User: An exposed helical aspartate, beside a patch of hydrophobic side chains, marks the site on this target, a bacterial HMA domain-containing protein. How does the nanobody meet it?

Target: MADYQFSLIIKTALMDHDHILDATDALGNAGCLDASIRGHADGMELLFERTASSLQVAISSAVSDVESAGYRVSRVQMEREAIPV

Starting nanobody: QVQLQESGGGLVQPGGSLRLSCAASGFAVGDYKISWVRQAPEKGLEWVSTITARDGIPYYKDSVKGRFTVSRDNAKNTLYLQMNSLKPEDAAQYYCARRLEDDDGNGYSYRWLRGQGTQVTVSS

Modelled complex:
């Protein structure tokens, strides 16, 4: 098991503060409690620090959690410093 | 410094009962929505229950309705999860969790505060 750091980008309709709060609650209830959520007008960025057996498992489980909350993942991002060596 | 600390886990037989505690520090437990979540080995986090801020309205995952009860004691600044009729599938590390703002409250940046968890083991 290792910790993997990556971001999931969610593209969605125009969001205000109340929409971001509701989304944060829905995502938390779906298992995204190991993420930091940043909202903006056209979506959200979820920065995960997920413990898993592999990077693939970390990303796929995070995508599954986000989509079970009713949001669509549009992109996965990793900073160079987060790429496993 | 805000903190949550879970306790009350242990070993219990199927059909048994446990009461978990979630002690809050640095904030009033009644001012925030707080959730119980659990994680079995090699599995993702699973939502169990939520209690709303102020009014204290409980919500439960369908599989635990009628068996689990969340409650809050504002005087002790502690949240409880009473677990009855425990089943093997309830065995997990249990956490309580609260939303945190990362910025000074003016941004749209959030994360989750949780403790180290407490282990529930159900064995025949």
């Amino acid at each position: 098991m290792a910790d993997y750091q990556f971001s999931l980008i969610i593209k969605t309709a125009l969001m205000d503060h109340d929409h971001i709060l509701d989304a944060t609650d829905a995502l938390g209830n779906a298992g995204c409690l190991d993420a930091s959520i940043r909202g903006h007008a056209d979506g959200m960025e979820l920065l995960f620090e997920r413990t898993a057996s592999s990077l693939q498992v970390a990303i796929s489980s995070a995508v599954s959690d986000v989509e079970s909350a009713g949001y669509r993942v549009s992109r996965v991002q990793m900073e160079r410093e987060a790429i496993p060596v | 410094q805000v903190q949550l600390q879970e306790s009350g886990g242990g070993l219990v037989q199927p059909g048994g009962s446990l009461r978990l505690s979630c002690a809050a520090s640095g904030f009033a437990v009644g001012d925030y929505k707080i959730s119980w979540v659990r994680q079995a080995p090699e599995k993702g986090l699973e939502w169990v229950s939520t209690i709303t801020a102020r009014d204290g309205i409980p919500y439960y995952k369908d599989s635990v309705k009628g068996r689990f009860t969340v409650s809050r004691d504002n005087a002790k600044n502690t949240l409880y999860l009473q677990m009855n009729s425990l089943k093997p599938e309830d065995a997990a590390q249990y956490y309580c969790a609260r939303r945190l703002e990362d910025d000074d409250g003016n941004g749209y940046s959030y994360r989750w505060l949780r403790g180290q968890g407490t282990q529930v083991t159900v064995s025949s």

Reply: Every structure and outcome here reflects a computed view of the interface, not a laboratory measurement. Numbering runs sequentially along each chain, without an antibody scheme.

That aspartate, target D25, forms salt bridges with binder K33 in CDR1 and R99 in CDR3. Further along CDR3, Y108, Y110 and W112 lie against the target's helical face, while framework residues cover target N29, G31 and L33. Each design is built on and compared with the reference, the best design so far.

User: Is G107N+Y110H+R111N a gain or a loss for binding?

Reply: Seemingly neither in the prediction, so the start remains the reference. These CDR3 substitutions come with a different pose. Binder H110 makes a backbone hydrogen bond to target D22, replacing tyrosine's contacts with target H17, I20, L21, T24 and I37. Neither new asparagine makes much contact.

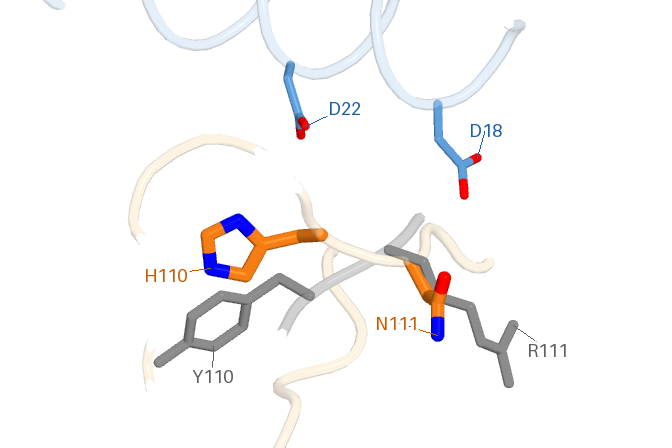
Y110H and R111N near target D18 and D22, with the old binder overlaid on the new pose, old side chains gray, new ones orange and target residues blue. Each close-up shows one of several predicted models, with close polar atoms joined by dashes; the text goes by what most predictions agree on, which may be fewer bonds.

User: Would R54G+S109A+W112H mature affinity?

Reply: Yes, predicted affinity rises, and this becomes the reference. In CDR3, H112 keeps tryptophan's packing against target T24, G28 and L33, loses that against D25, and hydrogen-bonds to the T24 backbone. A smaller polar ring may fit better, though it is not tested alone. Binder position 54 in CDR2 stays clear of the target, and 109 only grazes it.

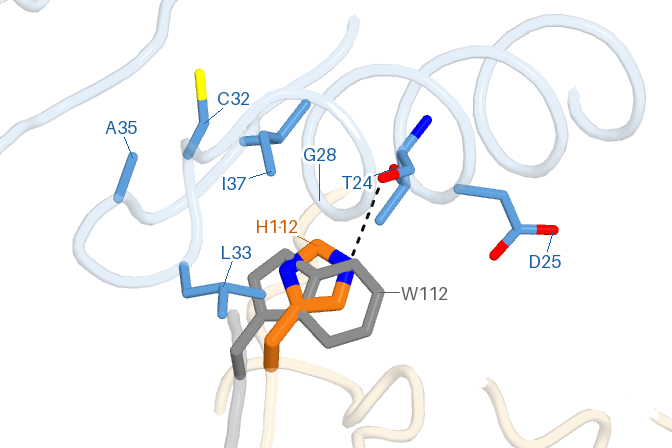
W112H among target T24, D25, G28 and L33.

User: What's the binding outcome of L100I?

Reply: A predicted improvement, which is carried forward. Neither side chain at this CDR3 position makes lasting contact with the target, so the contacts don't explain the gain.

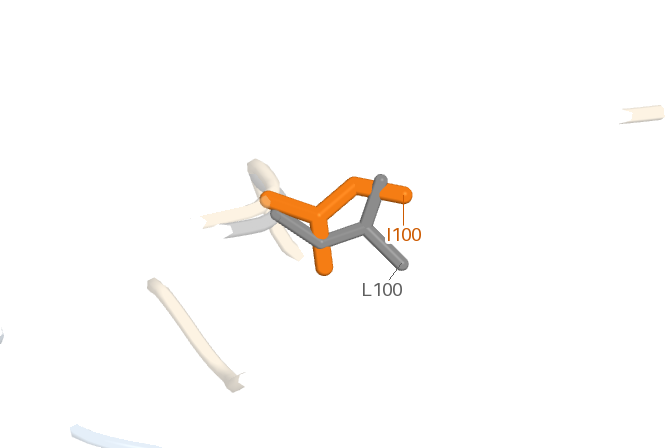
L100I, with no target residue near enough to draw.

User: Does binding get worse or better with Y108P?

Reply: Far worse, the prediction says, so the reference stands. Binder Y108 rests on target H17 and pairs its backbone with target G39, whereas the variant has no reliable pose. Proline lacks an amide hydrogen and restricts the backbone, which may upset a loop held by that pairing.

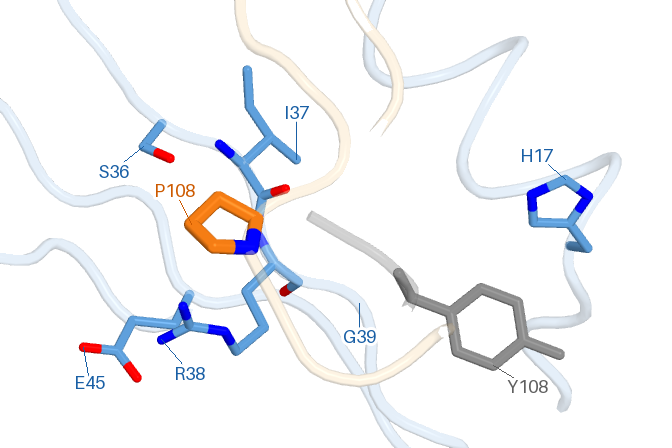
Y108P overlaid on the earlier pose, near target H17, R38 and G39.

User: Is R99Y+D102Y+Y110L a gain or a loss?

Reply: A large predicted loss, and it is dropped. In the reference, binder R99 pairs with target D25, binder D102 hydrogen-bonds to target S36, and binder Y110 to target H17. The variant cannot be placed confidently, plausibly because all three polar groups are replaced at once.

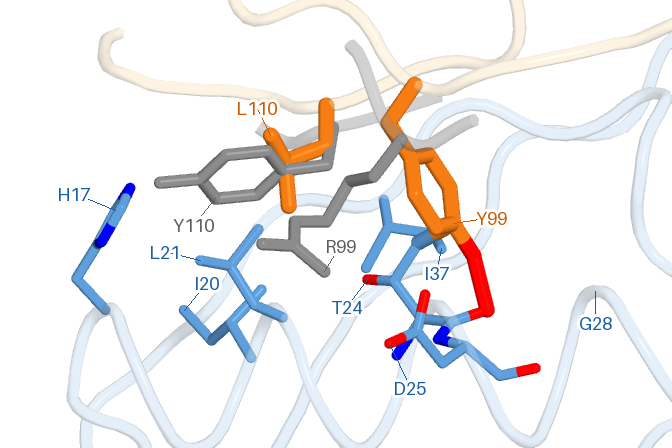
Y110L and R99Y near target H17, L21, T24 and D25.

User: Would G30R+I100L+A109S+H112W count as affinity-maturing?

Reply: No, it erodes predicted affinity, and the reference holds. Three substitutions restore starting residues, while R30 in CDR1 makes no stable contact. Binder W112 adds packing on target C32 but lacks histidine's bond to target T24. The bond from binder D102 to target S36 also disappears. No one substitution can take the blame.

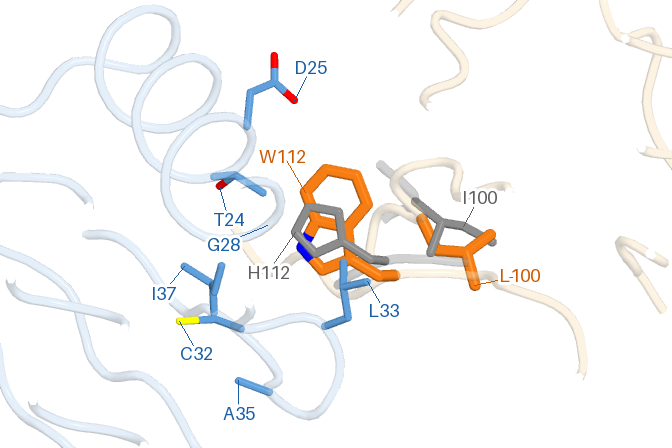
H112W and I100L, with target T24, G28, C32 and L33.

User: What does Y110F do to binding?

Reply: It brings a predicted reduction, so tyrosine stays. Phenylalanine preserves the packing on target H17, I20, L21 and T24 and the backbone pairing with I37, but cannot hydrogen-bond to H17. Since only the hydroxyl is removed, that bond probably matters.

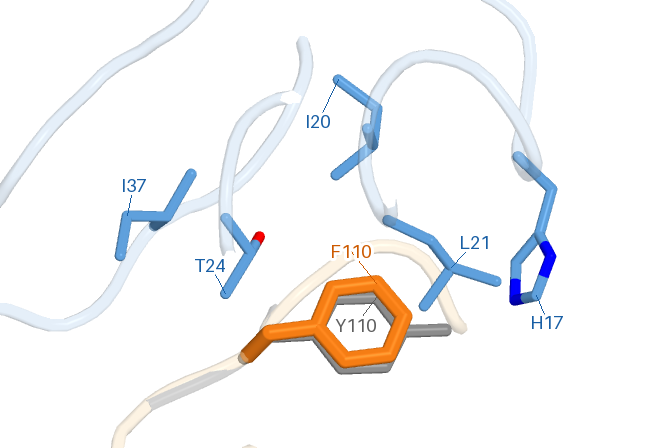
Y110F against target H17, I20, L21, T24 and I37.

User: Is binding worse or better with R99T+D102H+N106W+Y110V?

Reply: It is expected to be far worse, so nothing is kept. No dependable pose emerges. Threonine cannot replace the salt bridge to target D25, and valine lacks tyrosine's reach toward target H17. Those are likely costs, though the substitutions at binder 102 and 106, beside target S36 and R38, may contribute.

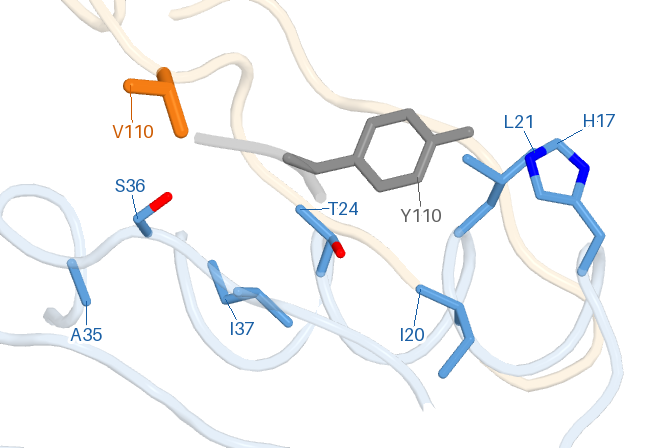
Y110V overlaid on the earlier pose, near target H17, I20, L21 and T24.

User: Does K33N+R99K+Y108H come out as a gain or a loss?

Reply: A computed loss, leaving the reference unchanged. Binder K99 still pairs with target D25, but neutral N33 gives up the other salt bridge. Binder H108 keeps the backbone bond to target G39 while shifting from H17 to I20. The missing charge is a reasonable suspect, although some packing on target G28, G31 and L33 goes too.

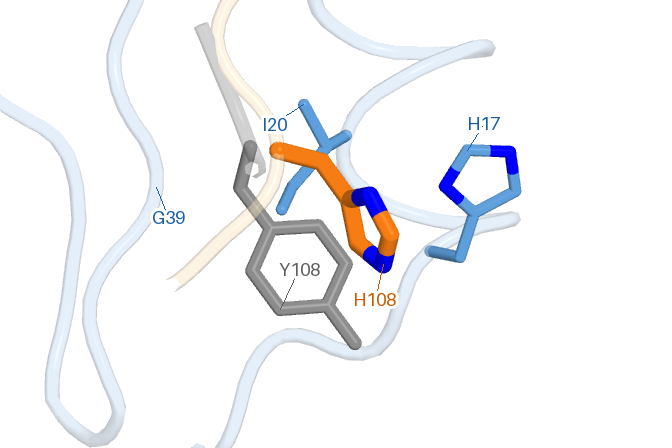
Y108H near target H17, I20 and G39.

User: Would D102L+R111G be an affinity-maturing change?

Reply: Yes, as modelled, and it becomes the reference. Binder L102 packs against target S36 where aspartate makes a hydrogen bond. G111 removes a long side chain that only brushes the target's strand, and neighbouring H112 gains a bond to the backbone of target C32. Glycine may help the loop settle, but the two effects aren't separated.

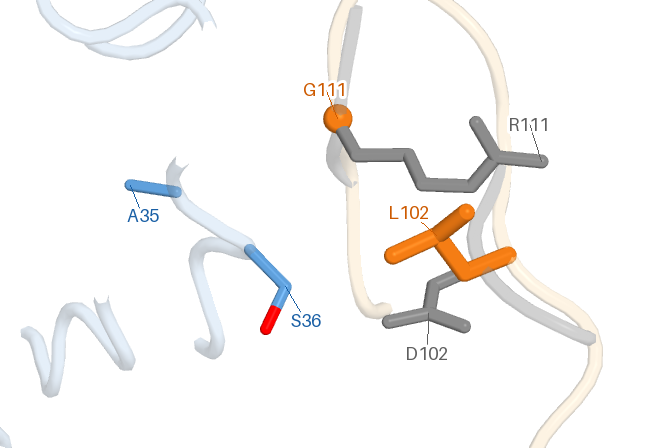
R111G and D102L beside target A35 and S36.

User: What's the binding outcome of Y108T+Y110I?

Reply: A large predicted reduction, so both tyrosines stay. Binder I110 retains the packing on target I20, L21 and T24 and the backbone bond to I37, but both positions lose target H17. Binder S35 also loses a hydrogen bond to target N29. Hydrophobic packing alone seems insufficient here.

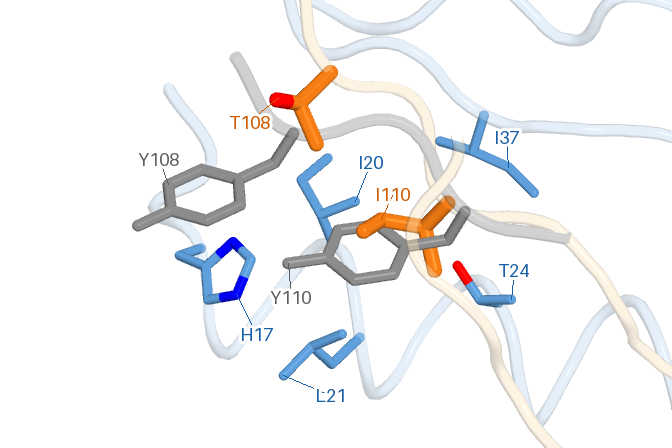
Y110I and Y108T with target H17, I20, L21, T24 and I37.

User: Does binding get worse or better with D104W+Y108S+Y110E+H112L?

Reply: Far worse by prediction, and the design is set aside. Its pose is uncertain. The substitutions remove binder D104's salt bridge to target R38, both rings touching target H17, and the histidine bonded to target T24 and C32. Glutamate is also probably a poor match for target I20 and L21.

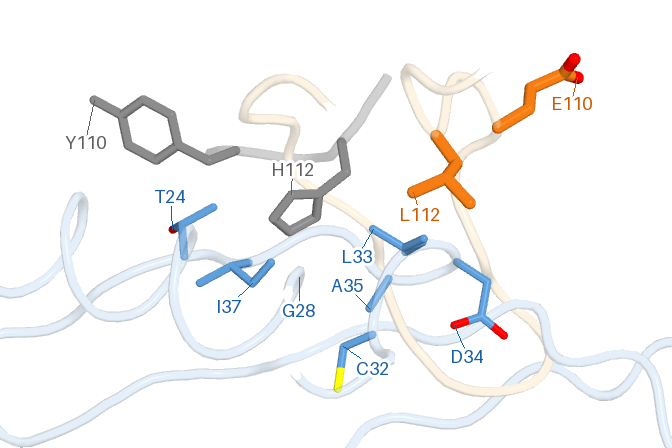
H112L and Y110E overlaid on the earlier pose, near target T24, G28, C32 and L33.

User: Is A28T+G105S+N106D+Y108P a gain or a loss?

Reply: A predicted gain, and all four enter the reference. Binder D106 and G107 now make backbone hydrogen bonds to target R38, while P108 gives up the packing on target H17. Binder T28 in CDR1 and S105 in CDR3 make no sustained contact.

Y108P alone fares badly in the earlier background, but by this point Y108 has already lost its bond to target G39. Proline may therefore cost less, or suit its new neighbours.

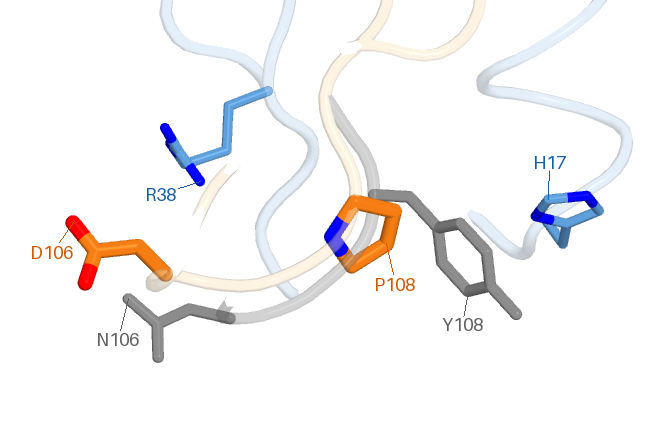
Y108P and N106D near target H17 and R38.

User: Would D106E mature affinity?

Reply: No, predicted affinity stays about flat, and D106 remains. The longer glutamate keeps the backbone bond and adds a salt bridge to target R38. Binder D104 already pairs with that arginine, so a second acid may add little.

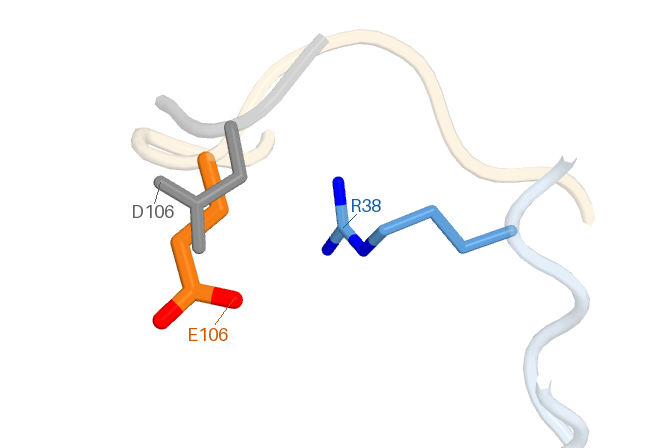
D106E beside target R38.

User: What's the outcome for binding of H112W alone?

Reply: A large predicted reduction, so histidine stays. Tryptophan reaches further, adding target L27, A35 and I37, and keeps the bond to T24. However, the bond to target C32 goes, as does binder L102's packing on target S36. The bigger ring may displace the loop, so touching more need not mean fitting better.

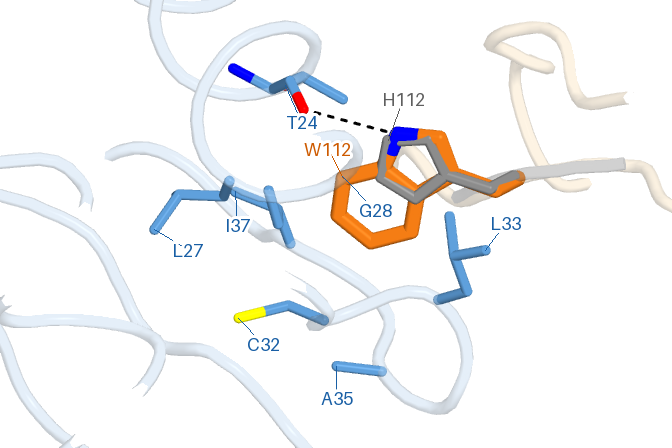
H112W among target T24, L27, C32, A35 and I37.

User: Is binding worse or better with K33I+S35T+R99W+P108Q?

Reply: Far worse in the prediction, and the reference is retained. No convincing pose appears. Both positive partners of target D25 become hydrophobic, probably leaving its charge unsatisfied. Altering binder S35, the CDR1 partner of target N29, or P108 could add to the cost.

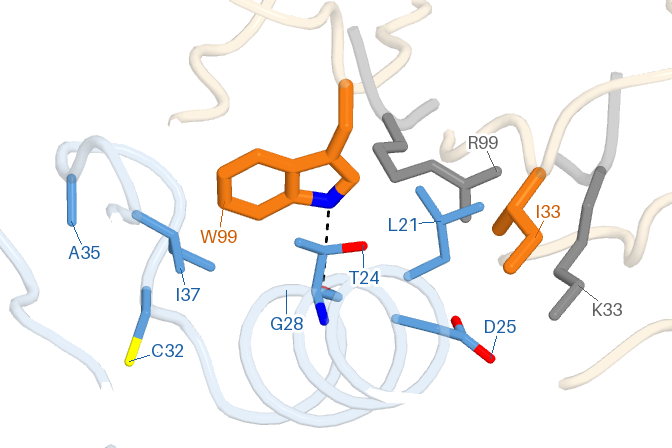
R99W and K33I near target L21, T24 and D25.

User: Is D104Q+P108V+Y110I a gain or a loss?

Reply: A large computed loss, so it is not adopted. With no trustworthy pose, the clues are the old contacts. Glutamine lacks the charge that pairs with target R38, and isoleucine lacks the hydroxyl that reaches target H17. Replacing proline may also loosen the loop.

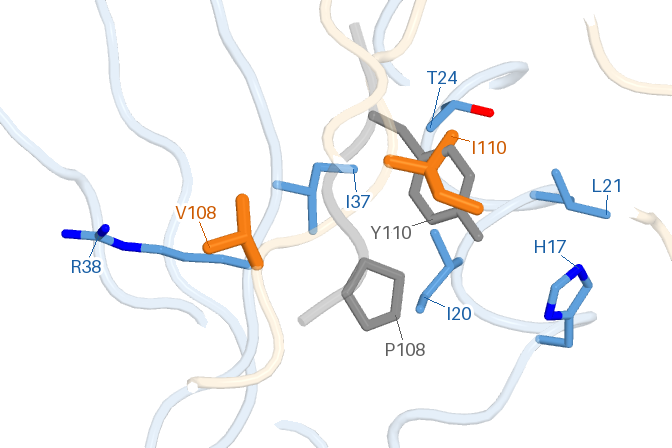
Y110I and P108V near target H17, I20, I37 and R38.

User: Would L102Q+G111W be considered affinity-maturing?

Reply: No, it sharply erodes predicted affinity, and the reference stays. The variant's placement is unresolved. Polar glutamine replaces the leucine lying on target S36, and tryptophan adds rigid bulk near target T24 and A35. Flexible arginine is tolerated at binder 111, but a broad ring may crowd it. Either substitution could be responsible.

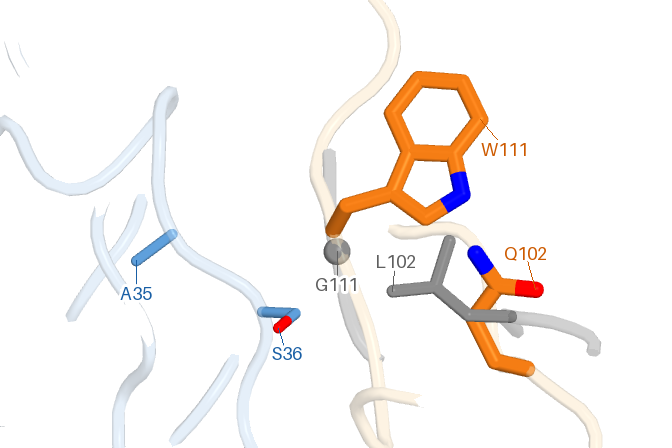
G111W and L102Q overlaid on the earlier pose, beside target A35 and S36.

User: Which design is best overall?

Reply: The one carrying A28T+R54G+L100I+D102L+G105S+N106D+Y108P+S109A+R111G+W112H. It is predicted to bind far better than the start, with a confidently modelled interface.

Its sequence: QVQLQESGGGLVQPGGSLRLSCAASGFTVGDYKISWVRQAPEKGLEWVSTITAGDGIPYYKDSVKGRFTVSRDNAKNTLYLQMNSLKPEDAAQYYCARRIELDDSDGPAYGHLRGQGTQVTVSS

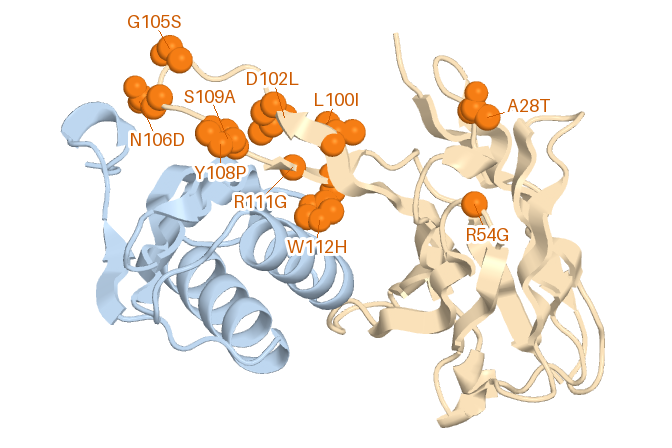
The whole final complex, with the target pale blue, the binder pale orange and side chains that differ from the start as orange spheres.

User: What does this target want from a binder?

Reply: The predictions favor positive side chains at binder 33 and 99 around target D25. They favor tyrosine at binder 110, whose ring covers target I20, L21 and T24, whose hydroxyl reaches H17 and whose backbone pairs with I37. At binder 112 they prefer a compact histidine bonded to the backbone of target T24 and C32. Single substitutions support both of these rings, and also isoleucine at binder 100, which has no steady contact.

With less direct evidence, they favor leucine at binder 102 against target S36, glycine at binder 111, and an acidic CDR3 stretch offering charge and backbone bonds to target R38. Binder S35 and W47 meet target N29, while binder L45 and R114 cover target L33.

They argue against removing the charges around target D25, tryptophan at binder 112 and possibly 111, and proline where the backbone is paired with the target. They also discourage replacing binder Y110: the only design that does so without a predicted loss adopts a different pose.